Student: The target is a four helix bundle protein: MKILDMKFKFEDLIIWQKAMDIGEDMNTLSRSFPKRELYNLSSQLRRASDSIALNISEGSILQSGAEYRKFLGYAIRSNAEVVTCLHKSKRRNYISEDDFLKYYKNCFDLMNMTIAFRNRIKI

The starting nanobody, numbered sequentially, is: QVQLQESGGGLVQAGGSLRLSCAASGSISGIFDMGWYRQAPGKQRELVAHSLFGGFTEYADSVKGRFTISRDNAKNTVYLQMNSLKPEDTAVYYCNAFQFRSASEIYDYWGQGTQVTVSS

Here is the predicted structure of the unmutated complex.
Amino acid sequence: MKILDMKFKFEDLIIWQKAMDIGEDMNTLSRSFPKRELYNLSSQLRRASDSIALNISEGSILQSGAEYRKFLGYAIRSNAEVVTCLHKSKRRNYISEDDFLKYYKNCFDLMNMTIAFRNRIKI
Amino acid sequence: QVQLQESGGGLVQAGGSLRLSCAASGSISGIFDMGWYRQAPGKQRELVAHSLFGGFTEYADSVKGRFTISRDNAKNTVYLQMNSLKPEDTAVYYCNAFQFRSASEIYDYWGQGTQVTVSS
Repeated sequence: MKILDMKFKFEDLIIWQKAMDIGEDMNTLSRSFPKRELYNLSSQLRRASDSIALNISEGSILQSGAEYRKFLGYAIRSNAEVVTCLHKSKRRNYISEDDFLKYYKNCFDLMNMTIAFRNRIKI
Repeated sequence: QVQLQESGGGLVQAGGSLRLSCAASGSISGIFDMGWYRQAPGKQRELVAHSLFGGFTEYADSVKGRFTISRDNAKNTVYLQMNSLKPEDTAVYYCNAFQFRSASEIYDYWGQGTQVTVSS
């Protein structure tokens, strides 16, 4: 096996891949915020959005259904924090209505998919 | 559409073994988990065992140590090795596959079922 063929199984999880995309999108989006937000809303948005994928990967490695579901719960909570940060960004006029609707939909879809995934862990 | 083809059911004496197979075909991308459920007459369908994408497996308490699920991802086939069979294992066994392709393409597929009968 060549080193280029090595891959963690969670890298093929669609919820992890979408969470990674959201993390990158929020990193880019938060750069446009006013400098006064650098250690406030910008930081909150980046941290919450990066945490979604981190929790999915951590849960996927565990050999316990209970722990797996727990970490997916953390991912769901981080997703909700991103949505709240998006609402704040819209209310403060940092993002366009089109950007808000796009990222809100991405978070909504990921939340539903993560819940559906968690529900498949039955024991 | 995904099609599930089950095989391996039948009649067996208590203490015996059977191996069930289920092959998925069609538009199989995004199949997340495959597994087996069973339904005895007058009872609700219950999870027997399933294999999630990534290799995580779950077993009903009533079959732990006796049944083993395995999955051949290259063939999109899941197997259930049933050892030390008991009369209470008698049921119709259904293959199940859960498919995730997007937020709006989440599908649950079932096979037609295969009868397993364990005589005393």

Tutor: All structures and binding effects here are computed estimates, with no experiment behind them.

Student: In CDR1, the binder's F32 rests against target F117 and R120. Would F32→Y be a predicted step backward?

Tutor: No, more like standing still, so the starting design remains the parent. Tyrosine keeps F117, meets L13 and hydrogen-bonds to the target backbone at D12 and I14. It leaves R120, which gains a salt bridge from binder D108. These exchanges may roughly cancel.

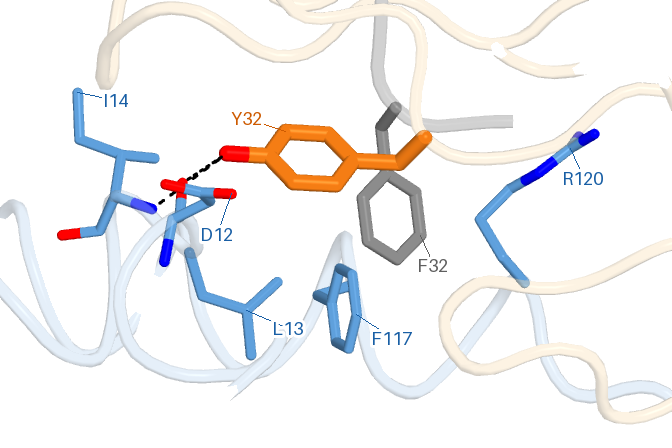
F32→Y near target D12, L13, I14, F117 and R120, with the old side chain gray, the new one orange and target residues blue. The close-ups each come from a single predicted structure, whose polar contacts are dashed; the text counts only contacts that most of the models share.

Student: L52 in CDR2 lies against target I121. Before I order L52→E, is it expected to hurt binding?

Tutor: Yes, predicted binding suffers badly, and we keep leucine. No reliable complex emerges, probably because a charged carboxylate is costly to bury beside a hydrophobic isoleucine.

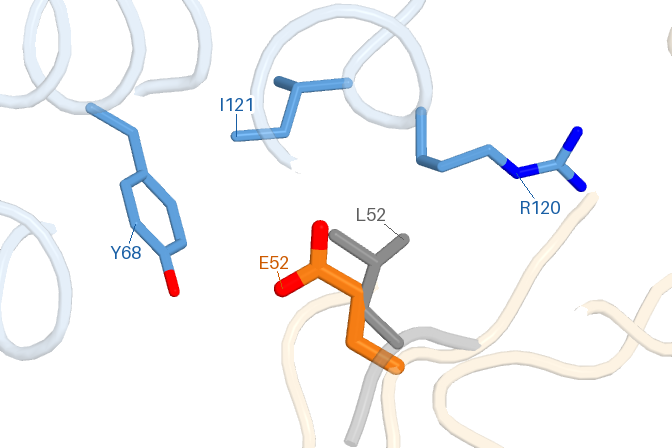
L52→E overlaid on the parent's pose, with target Y68, R120 and I121.

Student: At that same I121 contact, is L52→M modelled as stronger or weaker than the parent?

Tutor: Stronger in the model, and it becomes the parent. Methionine reaches target F117 and R120 as well as I121, while binder F56 gains I121 and D108 pairs with R120. A longer, flexible, nonpolar chain seems to fill this patch better.

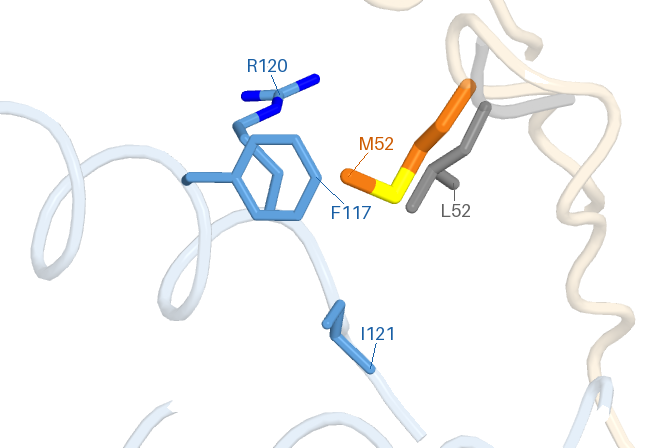
L52→M with target F117, R120 and I121.

Student: F100 in CDR3 nestles against target I14, I15 and M113. Is F100→R a computed gain or loss?

Tutor: Seemingly a large loss, so F100 stays. The variant has no dependable placement on the target. Those neighbors are all hydrophobic, and likely suit an aromatic ring far better than a charge.

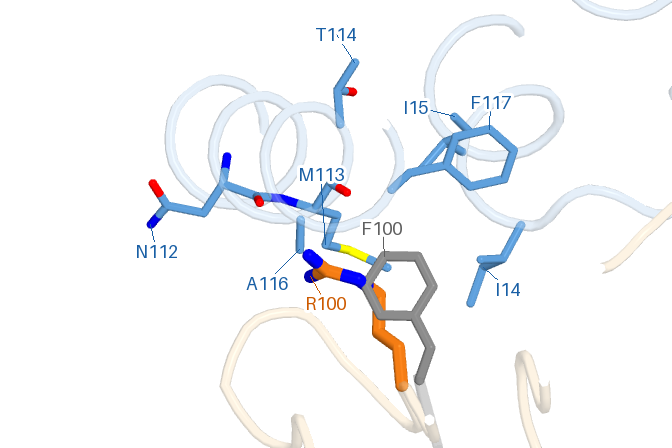
F100→R overlaid on the parent's pose, with target I14, I15, M113 and F117.

Student: D33 in CDR1 forms a salt bridge with target R120. Does D33→M improve predicted affinity?

Tutor: No, it drops steeply, and the parent stands. The binding geometry becomes uncertain. Methionine cannot balance arginine's charge, which suggests that the pair is an anchor.

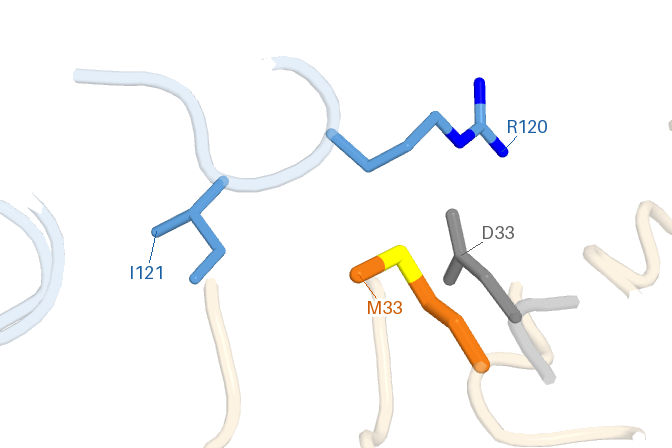
D33→M with target R120 and I121.

Student: A103 in CDR3 contacts target D109 and M113. What happens to modelled affinity with A103→G?

Tutor: It rises, and the mutation joins L52→M in the parent. Glycine only grazes D109, but contacts shift elsewhere. Binder Y37 hydrogen-bonds to R120, H50 leans against R120, and G55 makes a backbone hydrogen bond to Q63, while contacts with target D12 and I123 are lost. Perhaps a more flexible loop lets the nanobody settle differently.

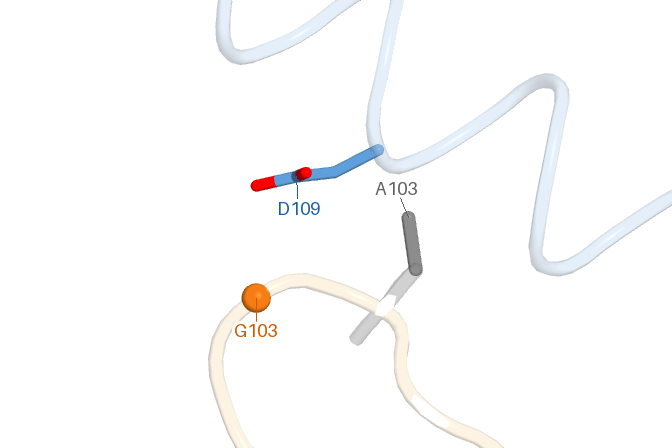
A103→G near target D109, with the earlier binder overlaid on the new pose.

Student: G30 in CDR1 just brushes target I14. Would G30→F set predicted binding back?

Tutor: Yes, it worsens, so glycine stays. The ring does lie against I14, binder F100 gains target A116, and E58 hydrogen-bonds to the I123 backbone. Added contacts don't explain a loss; the loop may need glycine's freedom.

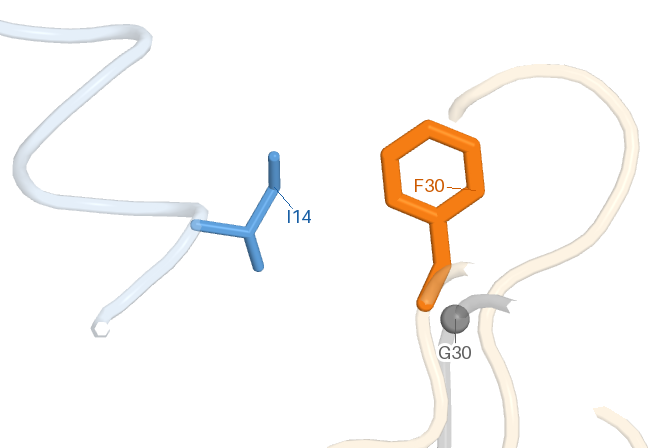
G30→F with target I14.

Student: G54 in CDR2 skims target K9, F10 and L13. Before I order G54→K, should I expect it to hurt binding?

Tutor: Yes, the predictions have it suffering heavily, and it is discarded. There is no trustworthy pose to inspect. A long side chain may crowd this spot or strain a turn that favors glycine.

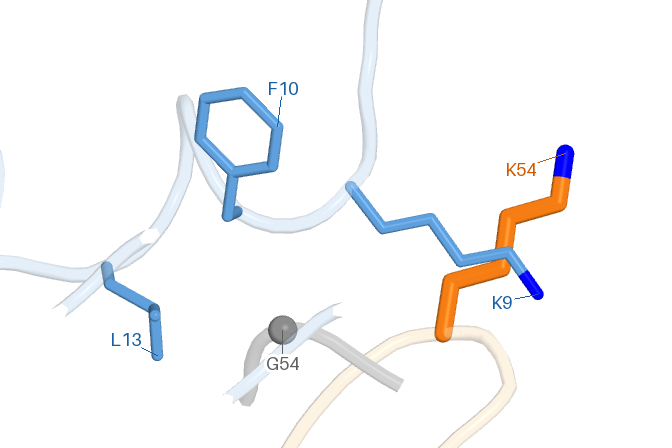
G54→K overlaid on the parent's pose, with target K9, F10 and L13.

Student: I106 in CDR3 sits against target A116. Is I106→V predicted to make a stronger binder or a weaker one?

Tutor: Neither; it is modelled as equivalent, and the parent keeps isoleucine. Valine, one carbon smaller, scarcely reaches A116, so close contact there appears to contribute little.

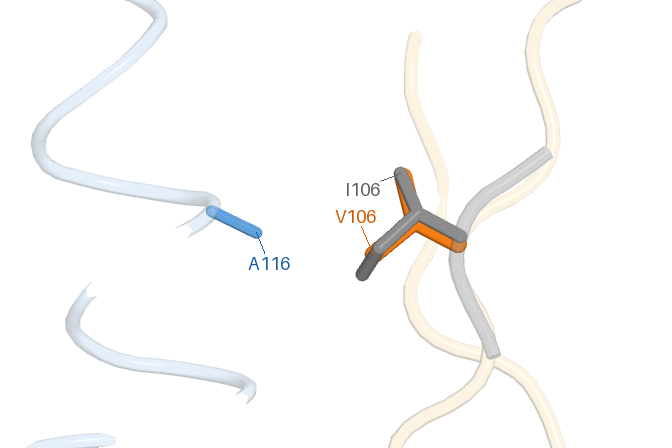
I106→V with target A116.

Student: Returning to D33 and its salt bridge with target R120, is D33→S a gain or a loss in the model?

Tutor: Seemingly a loss, so aspartate stays. Serine makes only glancing contact with R120, and binder T57 loses its backbone hydrogen bond to Q63. A small polar group is tolerated better than methionine, but presumably cannot replace the charge.

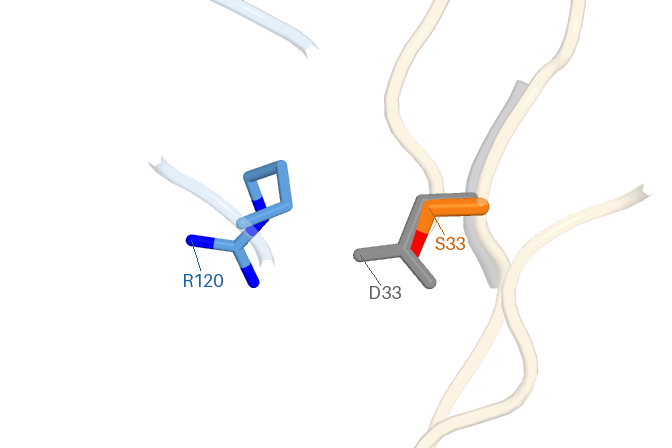
D33→S with target R120.

Student: F56 in CDR2 touches target Q63, S64, G65, Y68 and I121. Does F56→N improve computed affinity?

Tutor: No, it falls sharply, and F56 is retained. No convincing complex is predicted. The ring spans two stretches of the target, and small, polar asparagine probably cannot cover that surface.

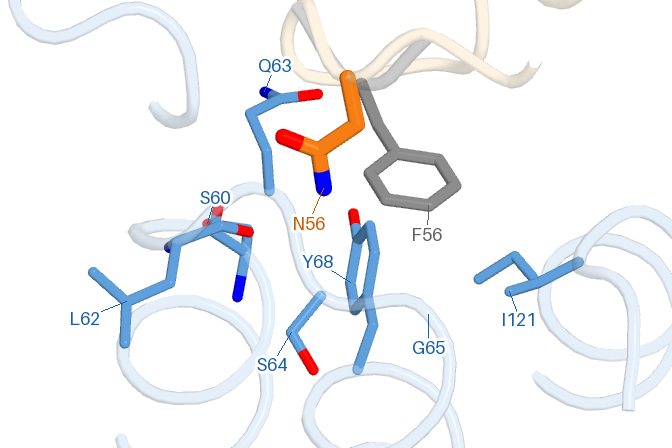
F56→N overlaid on the parent's pose, with target Q63, S64, G65, Y68 and I121.

Student: F53 in CDR2 now only lightly touches target D12, L13 and F117. What does F53→A do to predicted affinity?

Tutor: It rises, and the parent now carries L52→M + A103→G + F53→A. Alanine still grazes L13 and F117, while binder G55 and T57 lose backbone hydrogen bonds to Q63. The contacts offer no clear explanation, though a bulky, poorly engaged ring may have hindered the fit.

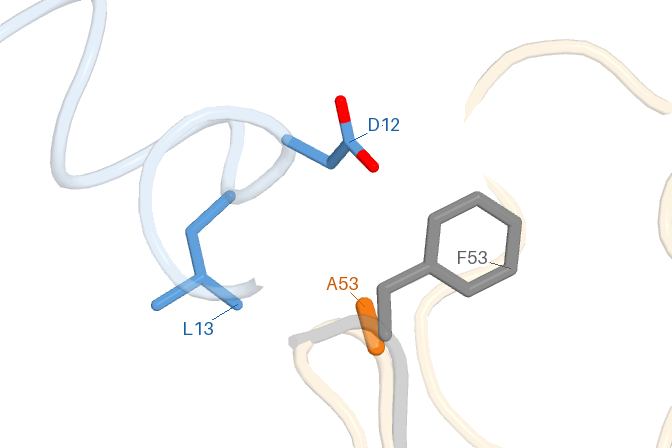
F53→A with target D12 and L13.

Student: F98 in CDR3 lies against target R120. Would F98→V be a step backward in the predictions?

Tutor: No, it is about level, and the parent is unchanged. Valine still touches R120. Binder N96 gains a hydrogen bond to R120, E58 reaches I123, and S104 swaps its hydrogen bond to D109 for contact with N112. An aromatic ring seems optional here.

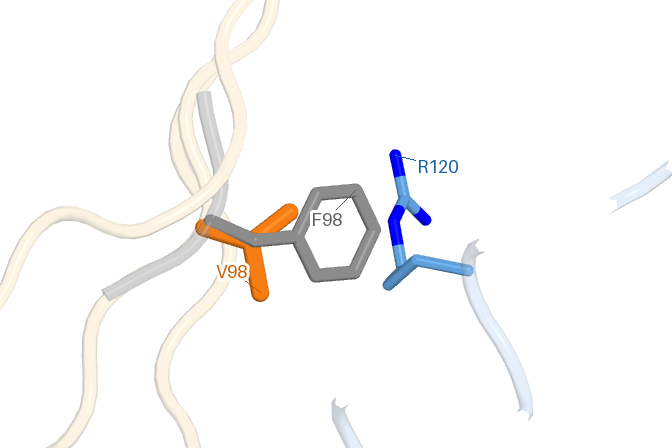
F98→V with target R120.

Student: G54 now sits at the edge of target K9, L13 and Q63. Before I order G54→Y, is it predicted to hurt binding?

Tutor: Yes, considerably, so glycine remains. Tyrosine contacts target K9, F10, S60 and I61, yet fares poorly, as lysine did. Two such different residues suggest a problem with bulk or backbone shape, beyond charge alone.

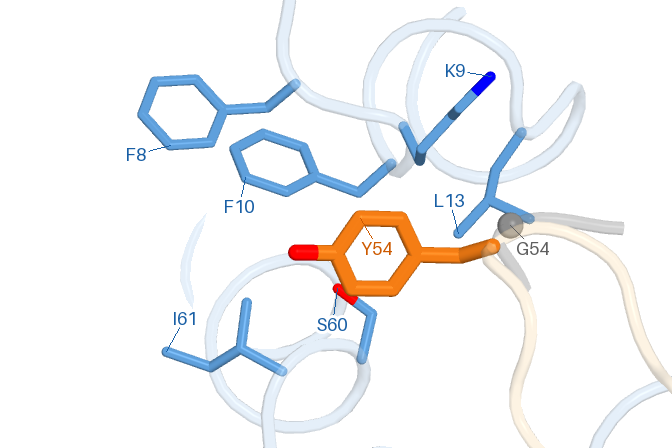
G54→Y with target F8, K9, F10, L13, S60 and I61.

Student: D33 both rests against target R120 and forms a salt bridge with it. Is D33→E expected to bind more strongly or more weakly than the parent?

Tutor: More weakly in the model, so aspartate stays. The salt bridge survives, but binder H50 loses its hydrogen bond to the R120 backbone, F100 loses F117, and S104 loses its hydrogen bond to D109. The extra carbon likely nudges the interface out of position, so length seems to matter along with charge.

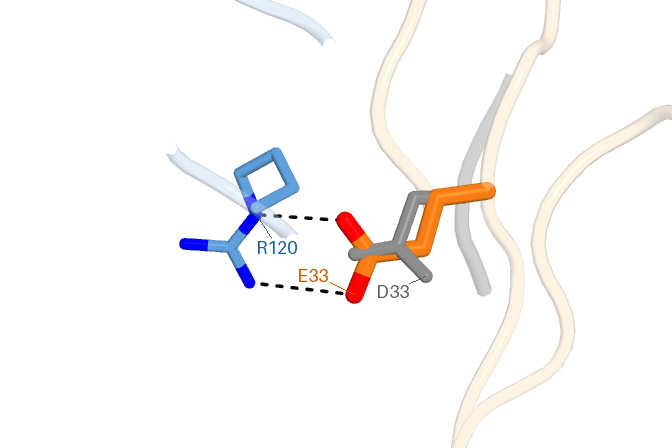
D33→E with target R120.

Student: Which design comes out best overall?

Tutor: L52→M + F53→A + A103→G, which has a confidently modelled interface and is predicted to bind far better than the start: QVQLQESGGGLVQAGGSLRLSCAASGSISGIFDMGWYRQAPGKQRELVAHSMAGGFTEYADSVKGRFTISRDNAKNTVYLQMNSLKPEDTAVYYCNAFQFRSGSEIYDYWGQGTQVTVSS

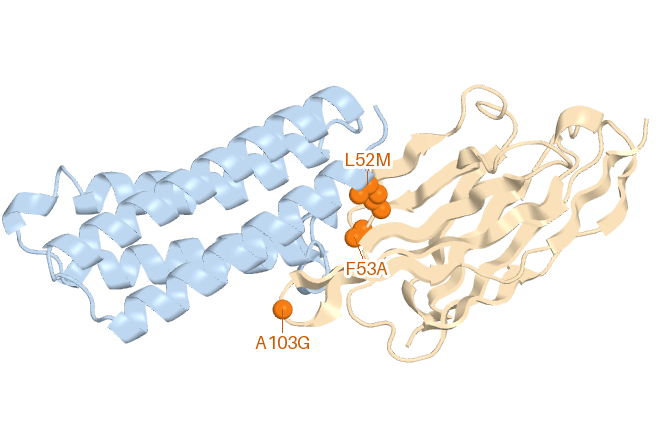
The whole final complex, with the target pale blue, the binder pale orange and side chains that differ from the start as orange spheres.

Student: What does this target want from a binder?

Tutor: The predictions favor surrounding target R120. Binder D33 supplies a short acidic partner, Y37 and H50 provide hydrogen bonds, and F32 and F98 lie alongside, though tyrosine at 32 or valine at 98 does about as well.

They also favor hydrophobic cover nearby: flexible M52 over target F117 and I121, aromatic F56 between the Q63 to Y68 stretch and I121, and aromatic F100 on I14, I15, M113 and F117. At the binder's edges they prefer small residues, with alanine at 53 and glycine at 30, 54 and 103.

They argue against charges at 52 or 100, a small polar residue at 56, neutralizing or lengthening D33, and bulk at 30 or 54, even when that bulk adds contacts.